How can a small helical binder grip a surface that mixes oily and charged side chains? This site offers nonpolar residues such as valine and leucine alongside glutamate and lysine. Covering the first kind frees ordered water, while covering the second costs energy unless a polar partner is supplied.

The target is an EF-hand domain-containing protein from Photobacterium, possibly just one domain of it: MAIYHDKFIEAKVVQQGKVSSGDIMGAFPLDLKRANEILKFYSVKNTGSIEYSDIEHLYKQTDSFRPLYHNCDPDEVIKAIGLLFK

The starting minibinder has 74 residues: SNARRAAIIRAIFAYADYKTEEAIRREGLSGGDAERLRRSVRRIVATAIDLVVGEPDFESFVPNIYEQIDELTA

At the outset, the binder's second helix lies against the target's Y4, K7 and the helical stretch from E76 to L84, with salt bridges from binder R43 to target E76 and binder D50 to target K7. Its third helix meets the target's L83, L84 and F85. All structures and effects here come from computer prediction, not measurement. Each design is built from and compared with the incumbent, the best design so far.

## Design 1

Problem: Do F61M and E67L make the binder bind the target better?

Solution: No, predicted binding is worse, so the start remains the incumbent. In the third helix, F61 rests on the target's L84 and F85, whereas methionine keeps only F85. Position 67 makes no lasting contact either way. Losing the ring may be the cost, but neither replacement is tested alone.

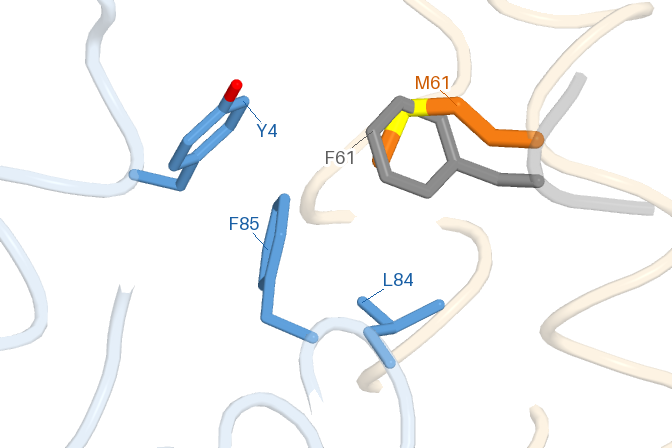
F61M beside target Y4, L84 and F85, with the old side chain gray, the new one orange and the target's residues blue. In every panel, a dashed line is a polar contact in that particular model; only those that persist from model to model count as bonds in the text.

## Design 2

Problem: How do I44L and E71Y alter the interaction with the target?

Solution: The predicted interaction is enhanced, and this becomes the incumbent. In the second helix, I44 touches the target's E76 and K79, while leucine reaches K79, A80 and L83, a more nonpolar patch. E71 only grazes the target, and Y71 finds no consistent partner here. Leucine is the likelier contributor, though the pair shares the credit.

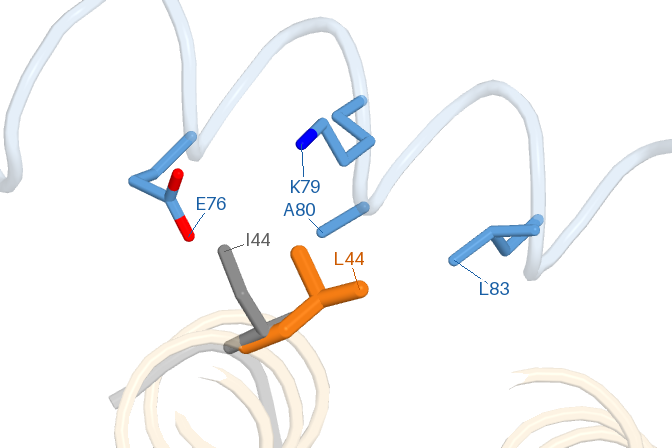
I44L with target E76, K79, A80 and L83.

## Design 3

Problem: Is L44R harmful or helpful?

Solution: Very harmful, the prediction suggests, and leucine stays. Arginine forms a salt bridge with the target's E76, but gives up the packing against K79, A80 and L83 and brings its positive charge close to K79. Repulsion and lost packing probably outweigh the new bridge.

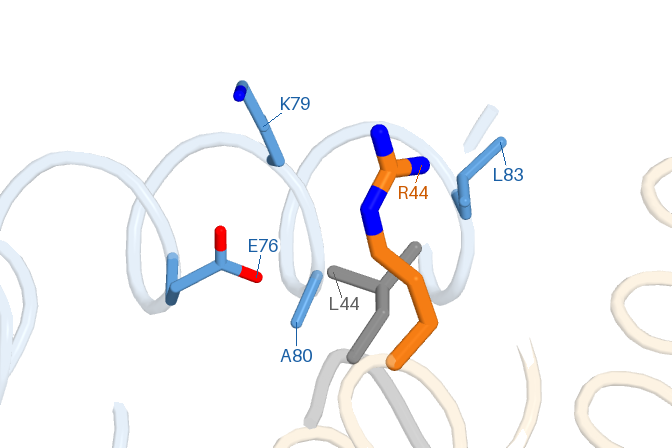
L44R with target E76, K79, A80 and L83.

## Design 4

Problem: Do L44N and Q68H improve binding?

Solution: No, modelled binding goes down, and both are dropped. Asparagine hydrogen-bonds to the target's E76 and still touches K79, but leaves A80 and L83. In the third helix, H68 lies against target L83 as glutamine does. A polar bond again seems a poor trade for nonpolar contact at 44, although histidine may contribute.

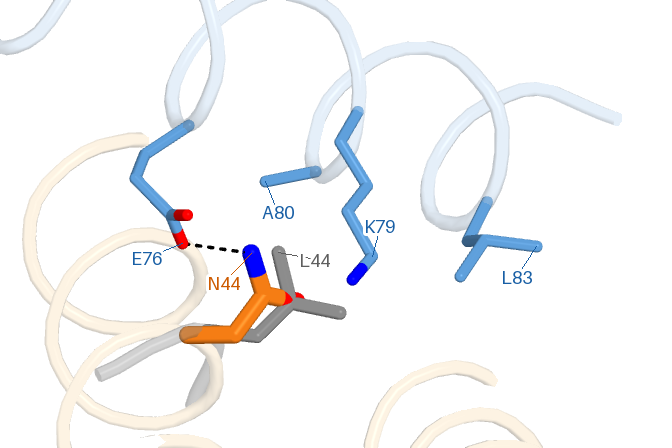
L44N with target E76, K79, A80 and L83.

## Design 5

Problem: How does T47V change the interaction?

Solution: It strengthens the predicted interaction and joins the incumbent. Both side chains sit in the second helix against the target's C72, E76, V77 and A80. Valine has nearly threonine's shape, with a methyl in place of the hydroxyl, so the gain plausibly comes from no longer burying a polar group. Nearby, binder L44 gains contact with target E76, and binder D50 with target C72.

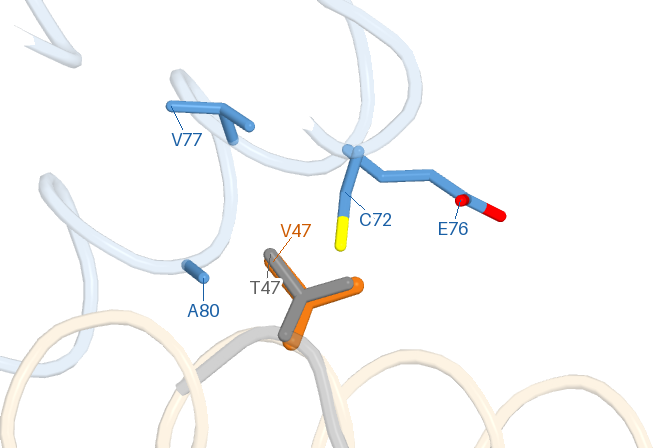
T47V with target C72, E76, V77 and A80.

## Design 6

Problem: Are E55F and F61I harmful or helpful?

Solution: Very harmful, by the computed result, so neither is kept. E55, in a binder loop, touches the target's A2 and Y4 and hydrogen-bonds to the backbone of I3. Phenylalanine keeps the packing but loses the bond. F61 now spans target Y4 and F85, while isoleucine reaches only F85, and binder L51 also loses Y4. The weakened hold on this tyrosine may matter, but the blame cannot be divided.

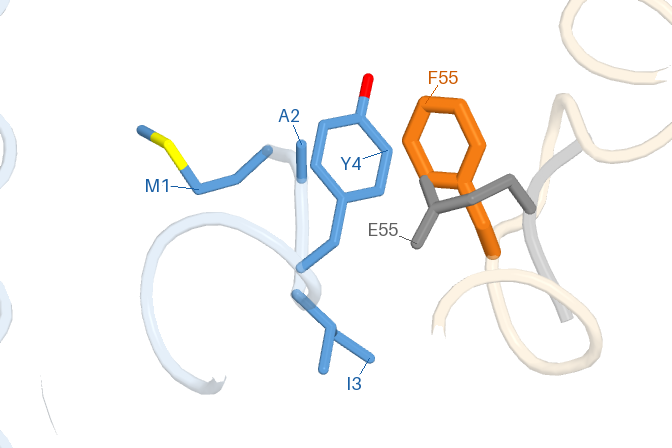
E55F with target M1, A2, I3 and Y4.

## Design 7

Problem: Does the binder bind better with L51H and Q68W?

Solution: No, predicted binding is far worse, and the incumbent stands. L51, in the second helix, nestles among the target's Y4, K7, I81 and L84, and Q68 touches L83. The variant has no reliable bound arrangement, so its contacts cannot be read. A polar ring may suit leucine's pocket badly, or tryptophan may be too bulky.

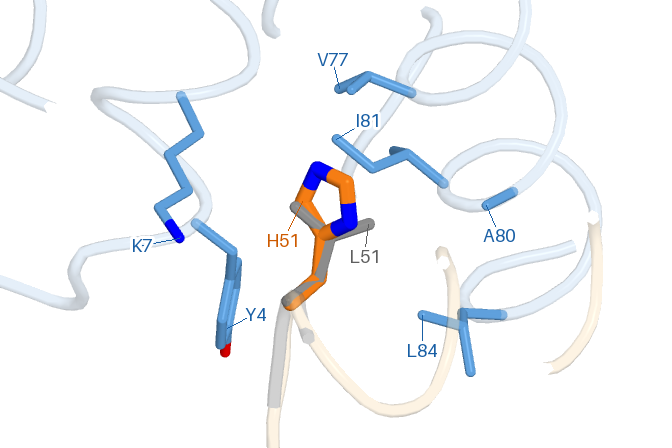
L51H laid onto the incumbent's pose, with target Y4, K7, I81 and L84.

## Design 8

Problem: What do L51A and Q68E do to the interaction?

Solution: They greatly diminish it in the prediction and are discarded. Once more, the binder cannot be placed with confidence. Alanine would leave a cavity among the target's Y4, I81 and L84, and glutamate would put a charge beside L83. Either could hurt.

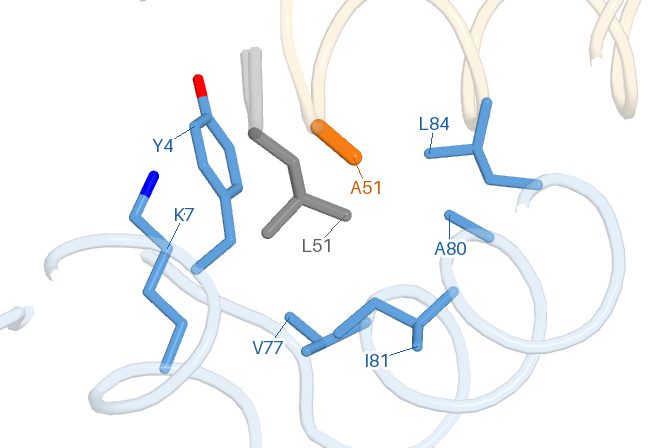
L51A with target Y4, K7, I81 and L84.

## Design 9

Problem: Does R43K help or harm?

Solution: It harms predicted binding greatly, so arginine stays. From the second helix, R43 both leans on the target's E76 and forms a salt bridge with it. Lysine keeps the touch but loses the bridge. Positive charge alone seems insufficient, perhaps because arginine's longer reach and broad guanidinium group are needed to meet the carboxylate.

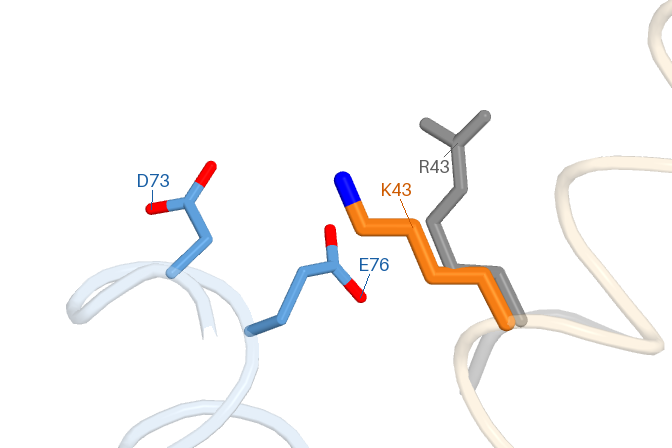
R43K with target D73 and E76.

## Design 10

Problem: Does L51Q make the binder bind better?

Solution: No, computed binding falls sharply, and leucine is retained. Leucine's seat among the target's Y4, K7, I81 and L84 gives way to no dependable pose at all. This time position 51 changes alone. Glutamine is similar in size, which suggests that the pocket rejects its polar amide.

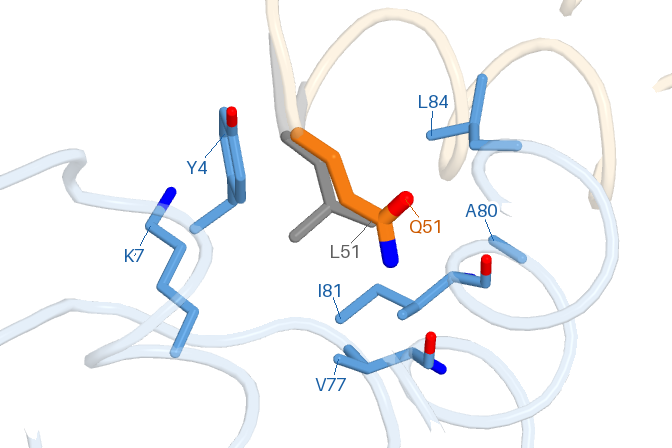
L51Q laid onto the incumbent's pose, with target Y4, K7, I81 and L84.

## Design 11

Problem: How do V47I and Q68Y alter the interaction?

Solution: The modelled interaction is diminished, and both are set aside. Isoleucine keeps the target's E76 and V77 but loses C72 and A80, and binder L44 loses target K79 and A80. Tyrosine at 68 adds A80 to its contact with L83. The extra carbon at 47 may push the second helix out of place, though tyrosine could also be crowding it.

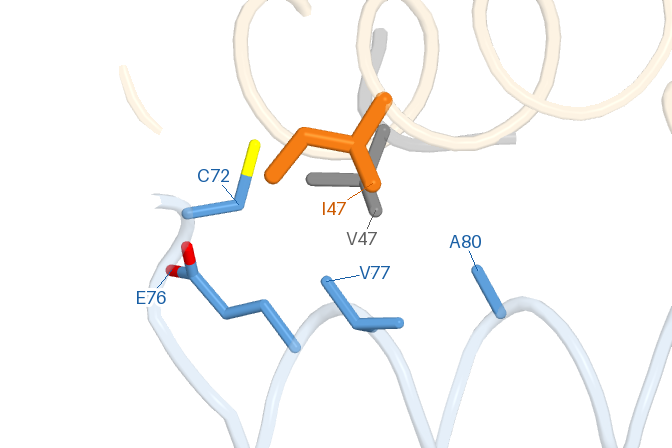
V47I with target C72, E76, V77 and A80.

## Design 12

Problem: Is L51V harmful or helpful?

Solution: Harmful, according to the prediction, and it is not adopted. Valine still meets the target's Y4, I81 and L84 but no longer reaches K7. The loss is milder than with glutamine, suggesting that nonpolar character preserves the pose while leucine's length completes the fit.

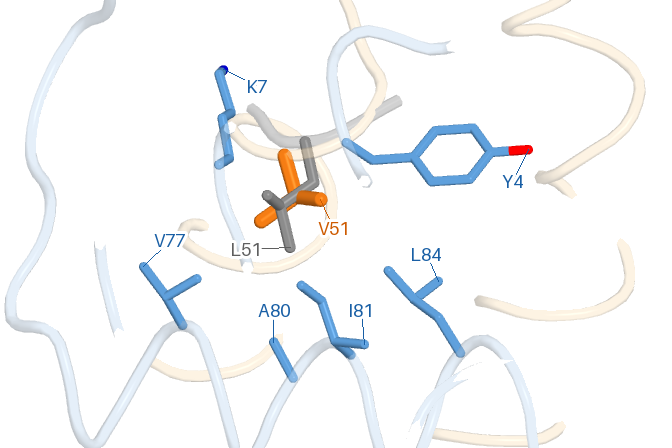
L51V with target Y4, K7, I81 and L84.

## Design 13

Problem: With V47 now in place, does L44R improve binding?

Solution: No, predicted binding is again far worse, and L44 remains. Leucine here lies against the target's E76, K79 and A80. Arginine trades that packing for the E76 salt bridge and an approach to the like-charged K79, while binder V47 loses target A80. The repeat supports a mismatch at position 44 itself.

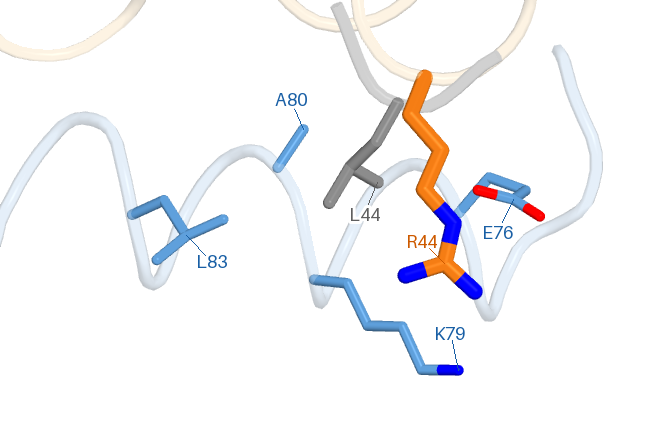
L44R in the V47 background, with target E76, K79, A80 and L83.

## Design 14

Problem: What effect do V52F and E55L have on the interaction?

Solution: They leave the predicted interaction about the same and are not carried forward. V52, in the second helix, only brushes the target's Y4 and L84, whereas phenylalanine settles against both and F85. Leucine at 55 touches target I3 and Y4 but loses A2 and the backbone hydrogen bond. A gain and a loss may be cancelling.

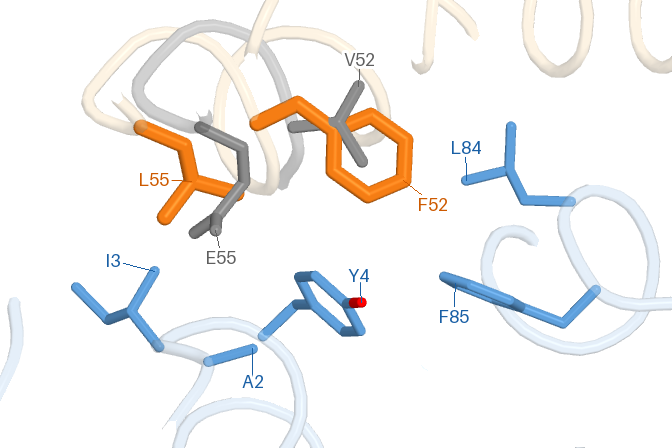
V52F and E55L with target A2, I3, Y4, L84 and F85.

## Design 15

Problem: Is Q68M harmful or helpful?

Solution: Helpful, as modelled, and this becomes the incumbent. Glutamine touches only the target's L83, while methionine covers A80 as well. A flexible nonpolar chain probably suits these two residues better than an amide does. Tyrosine also reaches both in design 11, but its effect there is entangled with V47I.

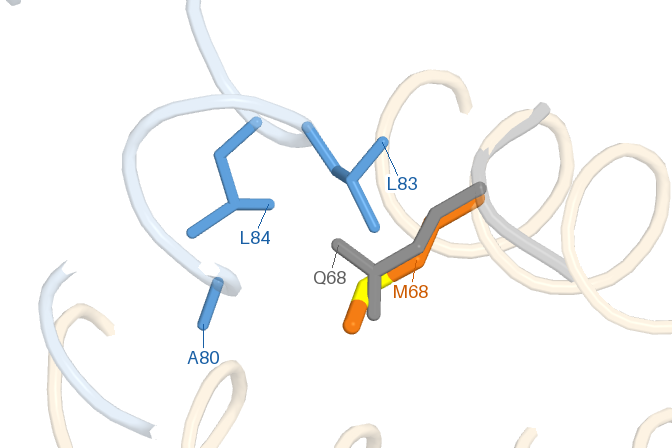
Q68M with target A80, L83 and L84.

## Design 16

Problem: Does N64V make the binder bind better?

Solution: No, predicted binding stays about the same, so asparagine is kept. In the third helix, N64 hydrogen-bonds to the backbone of the target's L84, and valine packs against that residue instead. Binder L51 gains contact with target L84, while binder M68 loses target A80. The exchanges appear to balance.

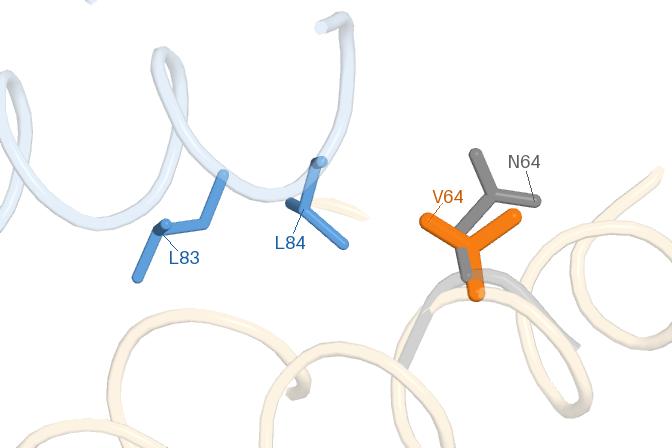
N64V with target L83 and L84.

## What the predictions favor

The best design overall is design 15, which carries I44L, T47V, Q68M and E71Y. It is predicted to bind far better than the start, with a confidently modelled interface.

Its sequence is: SNARRAAIIRAIFAYADYKTEEAIRREGLSGGDAERLRRSVRRLVAVAIDLVVGEPDFESFVPNIYEMIDYLTA

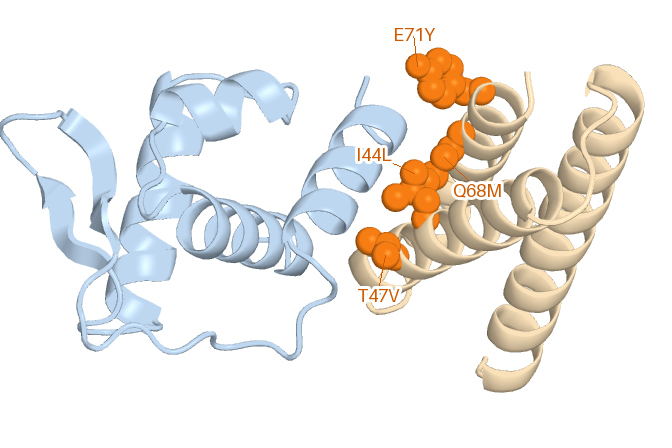
The whole final complex, with the target pale blue, the binder pale orange and the side chains that differ from the start as orange spheres.

The predictions favor a closely fitted nonpolar core on the binder: leucine at 51 against the target's Y4, K7 and I81, valine at 47 against C72, E76, V77 and A80, leucine at 44 beside K79 and A80, and methionine at 68 over A80 and L83. Binder F61 meets target Y4 and F85 and Y71 now touches target L83, though neither is tested alone.

Around that core, the predictions favor arginine at binder position 43 for its salt bridge to target E76. Binder D50 pairs with target K7 but is never varied. Binder E55 and N64 hydrogen-bond to the target's backbone, and at 64 valine does about as well.

The choices to avoid, on these predictions, are a polar or shorter side chain at 51, lysine at 43, and arginine at 44, where the target's K79 lies close. With less certainty, the same goes for asparagine at 44, extra bulk at 47 and removing the ring at 61.